Mutating a nanobody against a pentatricopeptide repeat protein

The target was pentatricopeptide repeat-containing protein at5g66520 from lamiids, possibly a single domain of it: MSHRCIITWNTMISGLAVNGLCDNFIKLFDNMCYEHLIKPNDVIFIAILSACAHGGLVEEGKIIFNRMVNEFGIEPRIEHYGCVVDILGRDGLLDKAIRFVGAMRLEPNAVIWATLLSVCRIYKNGICC

The starting nanobody, numbered sequentially along its chain, was: QVQLVESGGGLVQAGDSLRLSCAASGLTFSDYFMGWFRQAPGREREFVASISGRGYPFYGTDSVKGRFAISRDNAKNTMYLQMNSLKPEDTAVYYCAAVEDFYPGRRYQYWGQGTQVTVSS

In silico complex, binder last:
């Protein structure tokens, strides 16, 4: 089971997230990890978290992020942080997104700041940014 | 001040059950992942189980799956760990922990003092 299998799983996970099939998302991830014995890496978590953002899957994103850090021991990178900001922003959780950025151990890059600004413009408190 | 207080530990025989409780104060409980960790003497602290603010559980090693069940009661600000079919290798100090959703810093922000579970053969 090689990198081809990981790419196939990324495509399936992204397809489920985009089409809003939320109940199957965590089961598919578990299937990849424990039935097919594919060990997730930092790159697959970027893809999974990005899919959560595009699909509006906030609760699933919370679970996946926690599992990445605590179950798999993967230290978040700037790309993971960017995905989290996107997840929070698309769900209208602006206060949480601002607090998350303020607590980052890595310096936010221009993409993270642009994402936060975009979120502020989209939501009810668009004048706050 | 955030406080996490574990209870329910003790000395039991192999095959027995225990239910651990973790009472939390000083936080908005439903905004936190709650978790159980354990540490046996001379070993590193090990992840046992965690539960999201909405009650989605997940578990560490295969050895605890099917025997342990994590749950939470958000109205009582309390998390539980039901441990069934206990084995001597489950002997450890069990710690309650809490972390905000999407916390970018440490893995878990707050920790209890721990409760001892001892399983004799």
């Amino acid at each position: 089971m090689s990198h081809r299998c990981i790419i196939t799983w990324n495509t399936m996970i992204s397809g489920l997230a985009v089409n809003g099939l939320c109940d199957n998302f965590i089961k598919l991830f578990d299937n990849m990890c424990y039935e097919h014995l594919i060990k997730p890496n930092d790159v697959i978590f970027i893809a999974i978290l990005s899919a959560c953002a595009h699909g509006g899957l906030v609760e699933e994103g919370k679970i996946i992020f926690n599992r990445m850090v605590n179950e798999f021991g993967i230290e978040p990178r700037i790309e993971h942080y960017g995905c989290v900001v996107d997840i929070l922003g698309r769900d209208g959780l602006l206060d949480k997104a601002i607090r998350f950025v303020g607590a980052m151990r890595l310096e936010p890059n221009a993409v993270i700041w642009a994402t936060l600004l975009s979120v502020c413009r989209i939501y009810k408190n668009g004048i706050c940014c | 001040q955030v406080q996490l207080v574990e209870s329910g530990g003790g000395l039991v025989q192999a095959g027995d059950s225990l239910r651990l409780s973790c009472a939390a104060s000083g936080l908005t409980f439903s905004d936190y992942f709650m978790g159980w960790f354990r540490q046996a003497p001379g070993r590193e602290r090990e992840f046992v189980a965690s539960i999201s603010g909405r009650g989605y559980p997940f578990y560490g090693t295969d050895s605890v799956k099917g025997r342990f069940a994590i749950s939470r009661d958000n109205a009582k600000n309390t998390m539980y760990l039901q441990m069934n079919s206990l084995k001597p290798e489950d002997t450890a100090v069990y710690y309650c922990a809490a972390v905000e959703d999407f916390y970018p810093g440490r893995r878990y922000q707050y920790w209890g003092q721990g409760t001892q579970v001892t399983v004799s053969s």

All structures and binding outcomes here were predicted by computer, and none was measured.

We begin with F58R, in the binder's CDR2, which gave a predicted gain. F58 had rested against the target's N66 and R67. Arginine kept contact with R67, despite their like charges, and formed a salt bridge with the target's E71. That pairing plausibly outweighed the repulsion and a few contacts lost in CDR3. This variant became the template.

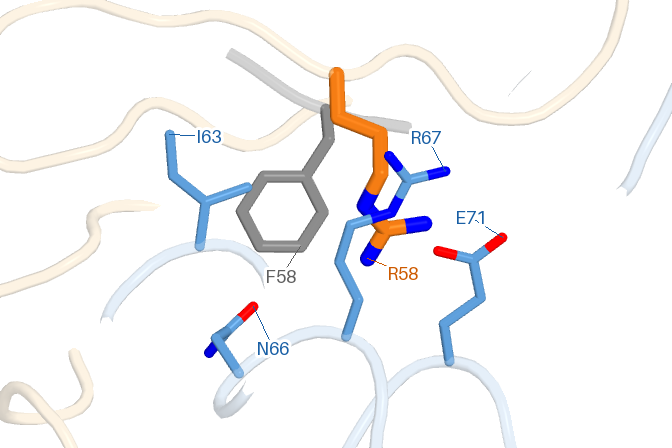
F58R near target I63, N66, R67 and E71, with the old side chain gray, the new one orange and target residues blue. In every panel, a dashed line is a polar contact in that particular model; the text counts only contacts that most of the models share.

R107E with Y108V, both in CDR3, was expected to make a stronger binder. The old residues had only grazed the target around N70. E107 formed a salt bridge with the target's R105, while V108 made no lasting contact and the binder's R58 loosened its hold on E71. The charge reversal may have helped, though neither mutation was tried alone. Both entered the template.

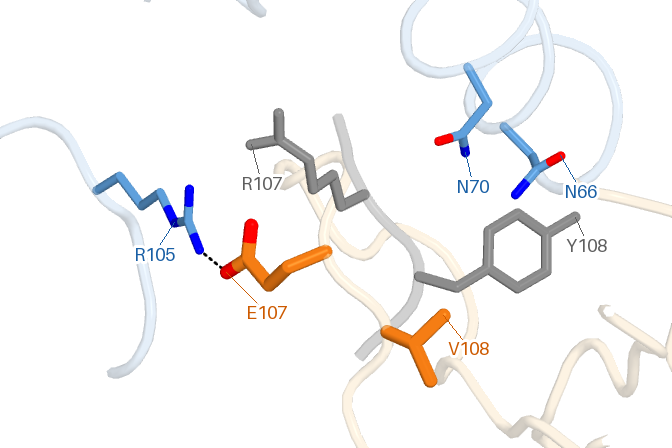
R107E and Y108V beside target N66, N70 and R105.

F102Y, in CDR3, brought a large predicted loss. F102 had nestled among the target's G61, K62, F65, V84, L88 and F100, a mostly hydrophobic pocket formed by helices. With tyrosine, the complex could not be modelled reliably. A buried hydroxyl needs room and a hydrogen-bond partner, and this pocket may have offered neither.

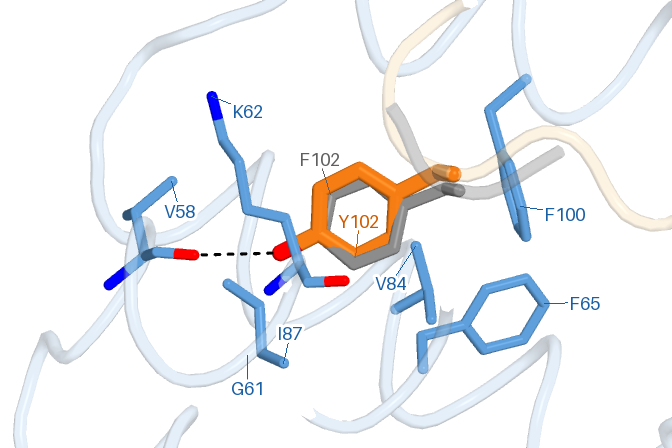
F102Y among target G61, K62, F65, V84 and F100.

R58Y was expected to be a much weaker binder. In the template, R58 only brushed the target's N66, R67, N70 and E71, and the tyrosine variant had no dependable binding geometry. Such light contacts hardly explained the drop, although a long, rigid aromatic side chain might have fitted poorly where arginine could bend.

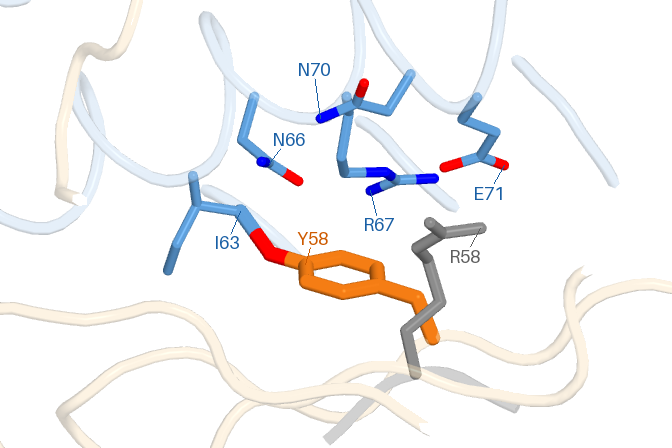
R58Y next to target N66, R67, N70 and E71.

Next came R58H with G105Y in CDR3, a predicted gain. H58 replaced arginine's glancing contacts with a hydrogen bond to the target's E71. Where glycine had offered almost nothing, the binder's Y105 lay against the target's R105 and hydrogen-bonded to both its side chain and its backbone. The binder's P104 gained contact with F65 and its R106 with N70, although E107 lost its salt bridge. Either mutation could have contributed, and the template took both.

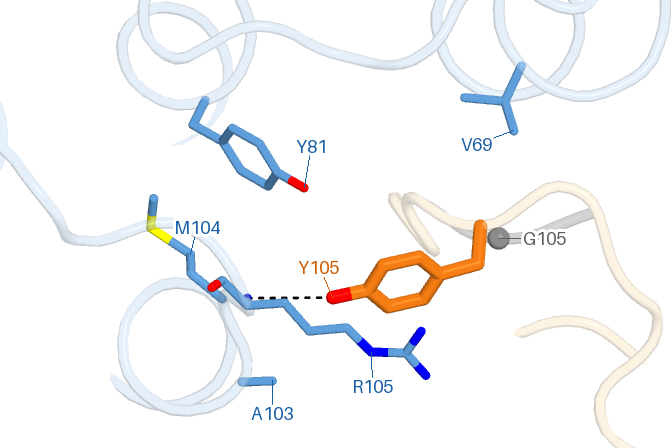
G105Y near target V69, Y81, M104 and R105.

Combining D31Y in CDR1 with R106L in CDR3 produced a large predicted loss. D31 had formed a salt bridge with the target's K96. R106 had stretched along the target's V69, N70 and G73, hydrogen-bonding to the backbone of N70. Tyrosine lacks the charge for the first role, and leucine's side chain cannot donate a hydrogen bond for the second. No trustworthy complex emerged, and the two effects could not be separated.

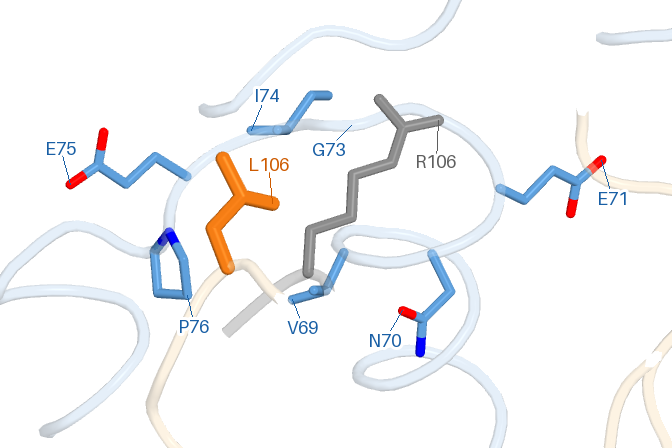
R106L alongside target V69, N70 and G73.

H58W with D101W in CDR3 was expected to bind far more weakly. W58 traded the hydrogen bond to the target's E71 for contact with I63 and R67. W101 gave up a salt bridge with the target's K62 and lay against K62, F65, V84 and L88, while the binder's F102 lost touch with G61, K62 and V84. The new ring seemed to compete with its neighbour for the pocket, so added hydrophobic bulk may have displaced a better fit.

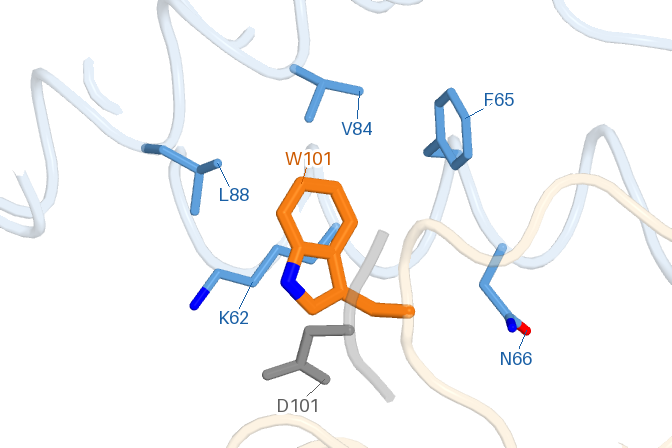
D101W with target K62, F65, V84 and L88.

For F102N, the prediction was a large loss. Asparagine replaced the ring in the target's hydrophobic pocket with a small polar amide, and no reliable arrangement was found. It probably left space unfilled and, like tyrosine, brought polarity into nonpolar surroundings.

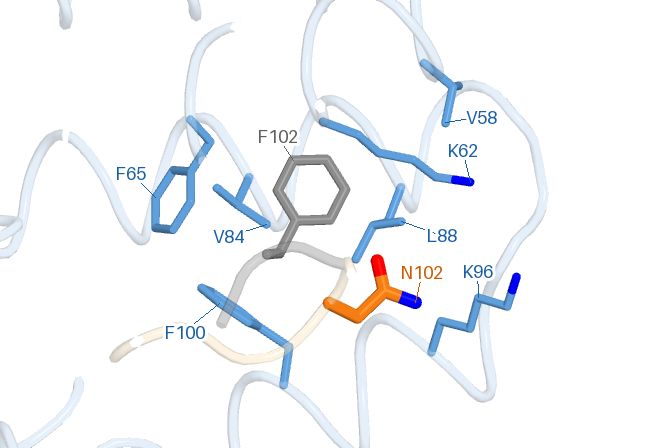
F102N, overlaid on the template's pose, among target K62, F65, V84, L88 and F100.

S52N in CDR2, paired with Y105W, made for a much weaker predicted binder. S52 had hydrogen-bonded to the target's E59 and touched I63, while Y105 had engaged the target's R105. Both replacements were larger, and tryptophan lacks tyrosine's hydroxyl. Either could have upset the fit, but the modelled complex was too uncertain to tell.

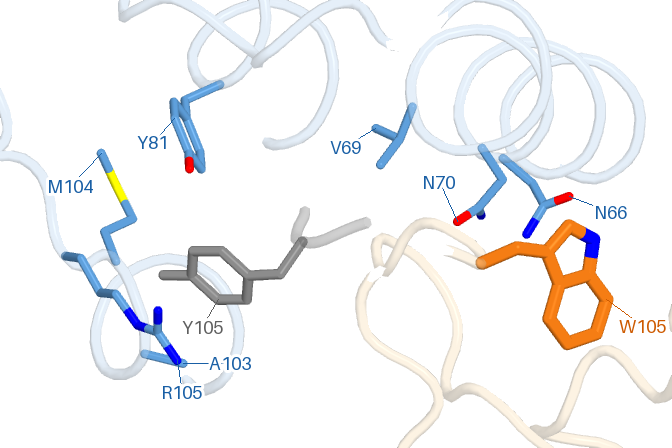
Y105W, overlaid on the template's pose, near target V69, Y81 and R105.

Y56T in CDR2 with D101E also gave a large predicted loss. Y56 had covered the target's D23, I26 and I63 and hydrogen-bonded to D23. The shorter threonine kept only I63 and bonded to E59 instead. Nearby, the binder's S52 lost contact with I63, and its R54 lost a backbone hydrogen bond to E59. Since E101 kept the salt bridge to the target's K62 and added one to K96, the disturbed CDR2 looked the likelier cause, though the pair left this unproven.

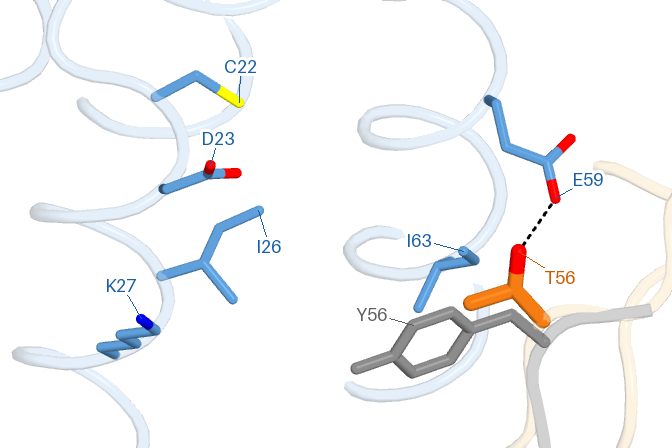
Y56T near target D23, I26, E59 and I63.

With F33S in CDR1 and P104I in CDR3, predicted binding fell sharply. F33 had spanned the target's K62, I63 and N66, and P104 had sat against the target's F65 and Y81. Serine removes a broad packing surface, and isoleucine lifts proline's constraint on the loop. Either might explain why the variant could not be placed with confidence.

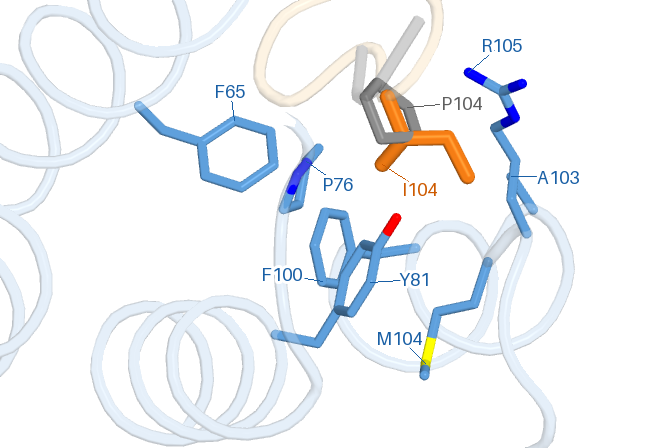
P104I beside target F65, Y81 and F100.

D31G together with F102Y was expected to be a far weaker binder. Glycine removed the charge that had paired with the target's K96, and tyrosine again added a hydroxyl to the pocket's ring. The complex was unreliable, as with F102Y alone on an earlier template, so this said little about D31.

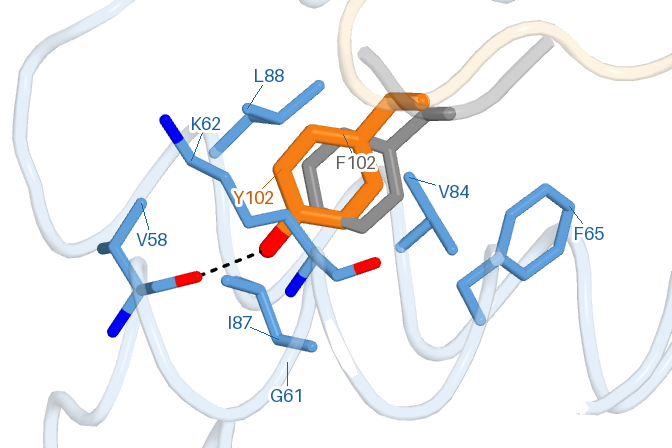
F102Y amid target G61, K62, F65, V84 and L88.

Y105E on its own gave a predicted loss. Tyrosine's packing and hydrogen bonds with the target's R105 gave way to faint contacts with V69, N70 and R105, and the binder's P104 lost contact with F65. Although glutamate could in principle pair with arginine, no salt bridge appeared. The ring and its hydroxyl evidently suited this site better than an opposite charge.

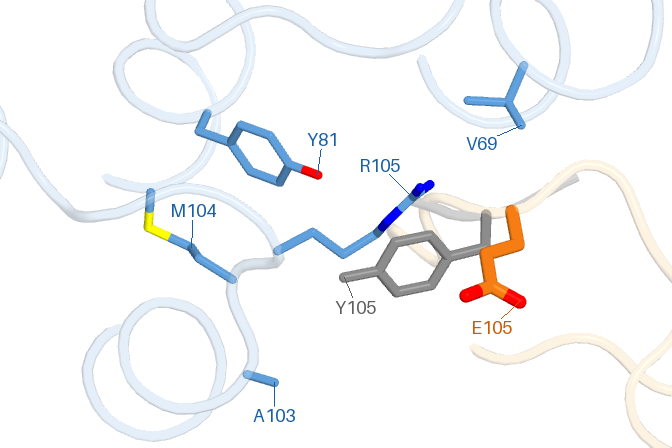
Y105E close to target V69, Y81 and R105.

S52R was expected to weaken binding greatly. Serine had fitted beside the target's E59 and I63, and arginine yielded no credible complex, despite the nearby negative charge. As with the asparagine variant, the result was consistent with a site too cramped for a larger side chain.

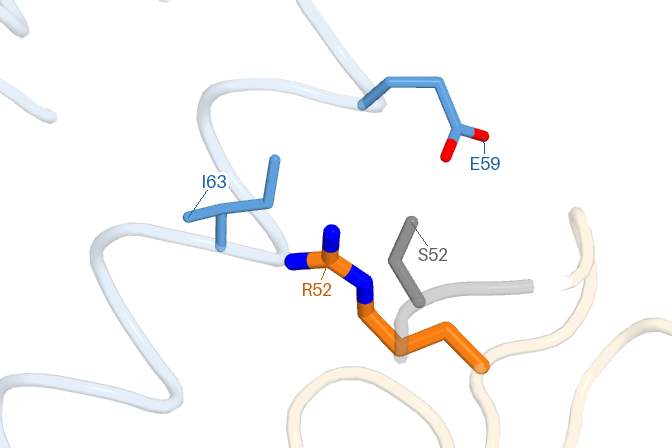
S52R facing target E59 and I63.

F33W with F102L led to a large predicted loss. One mutation enlarged the ring over the target's K62, I63 and N66, while the other put a smaller, branched side chain at the pocket. The variant's placement was uncertain. Hydrophobicity alone may not have sufficed at position 102, but the tryptophan could also have been responsible.

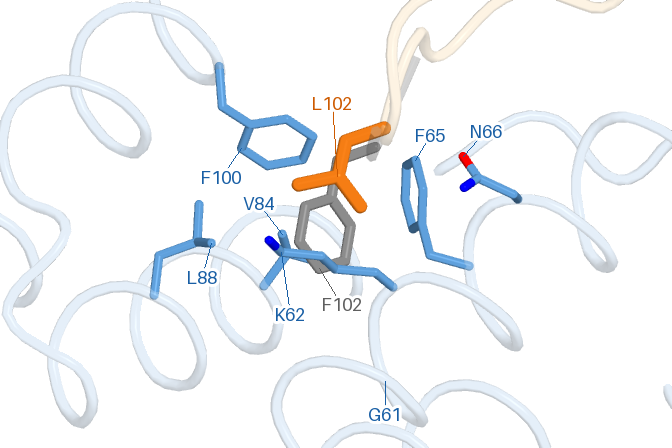
F102L among target K62, F65, V84, L88 and F100.

Y56T with Y105G was expected to be a much weaker binder. With both tyrosines gone, T56 only skimmed the target's I63 and G105 scarcely reached the target's R105. The binder shifted, and its S52, R54 and P104 lost contacts with the target's I63, E59 and F65, respectively. New contacts from the binder's H58, F102 and P104 did not compensate, suggesting that the tyrosines had helped hold it in position.

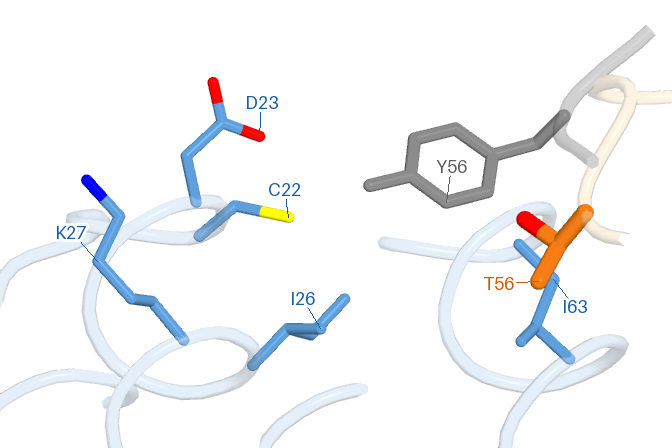
Y56T beside target D23, I26 and I63.

The best design overall carried F58H, G105Y, R107E and Y108V. It was confidently modelled and expected to be a much stronger binder than the starting nanobody: QVQLVESGGGLVQAGDSLRLSCAASGLTFSDYFMGWFRQAPGREREFVASISGRGYPHYGTDSVKGRFAISRDNAKNTMYLQMNSLKPEDTAVYYCAAVEDFYPYREVQYWGQGTQVTVSS

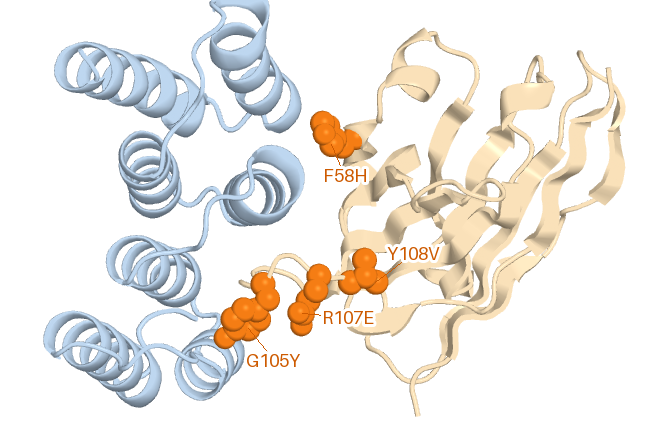
The whole final complex, with the target pale blue, the binder pale orange and side chains that differ from the start as orange spheres.

So what did this target want? The predictions favored phenylalanine at binder position 102, filling the pocket lined by the target's F65, V84, L88 and F100. They favored tyrosine at 105, packing and hydrogen-bonding against the target's R105, a small serine at 52 beside the target's E59, and a compact hydrogen-bonding residue such as histidine at 58, facing the target's E71.

Paired mutations gave less direct support for keeping the binder's Y56 over the target's D23 and I26, F33 over I63, and P104 against F65 and Y81. The same held for the binder's D31 and D101, paired with the target's K96 and K62, and for its R106 along N70.

The predictions argued against polar groups at 102, bulk at 52, large aromatics at 58 and a ring at 101 that crowds the pocket. They also discouraged giving up a well-seated tyrosine merely to place an opposite charge near a target residue.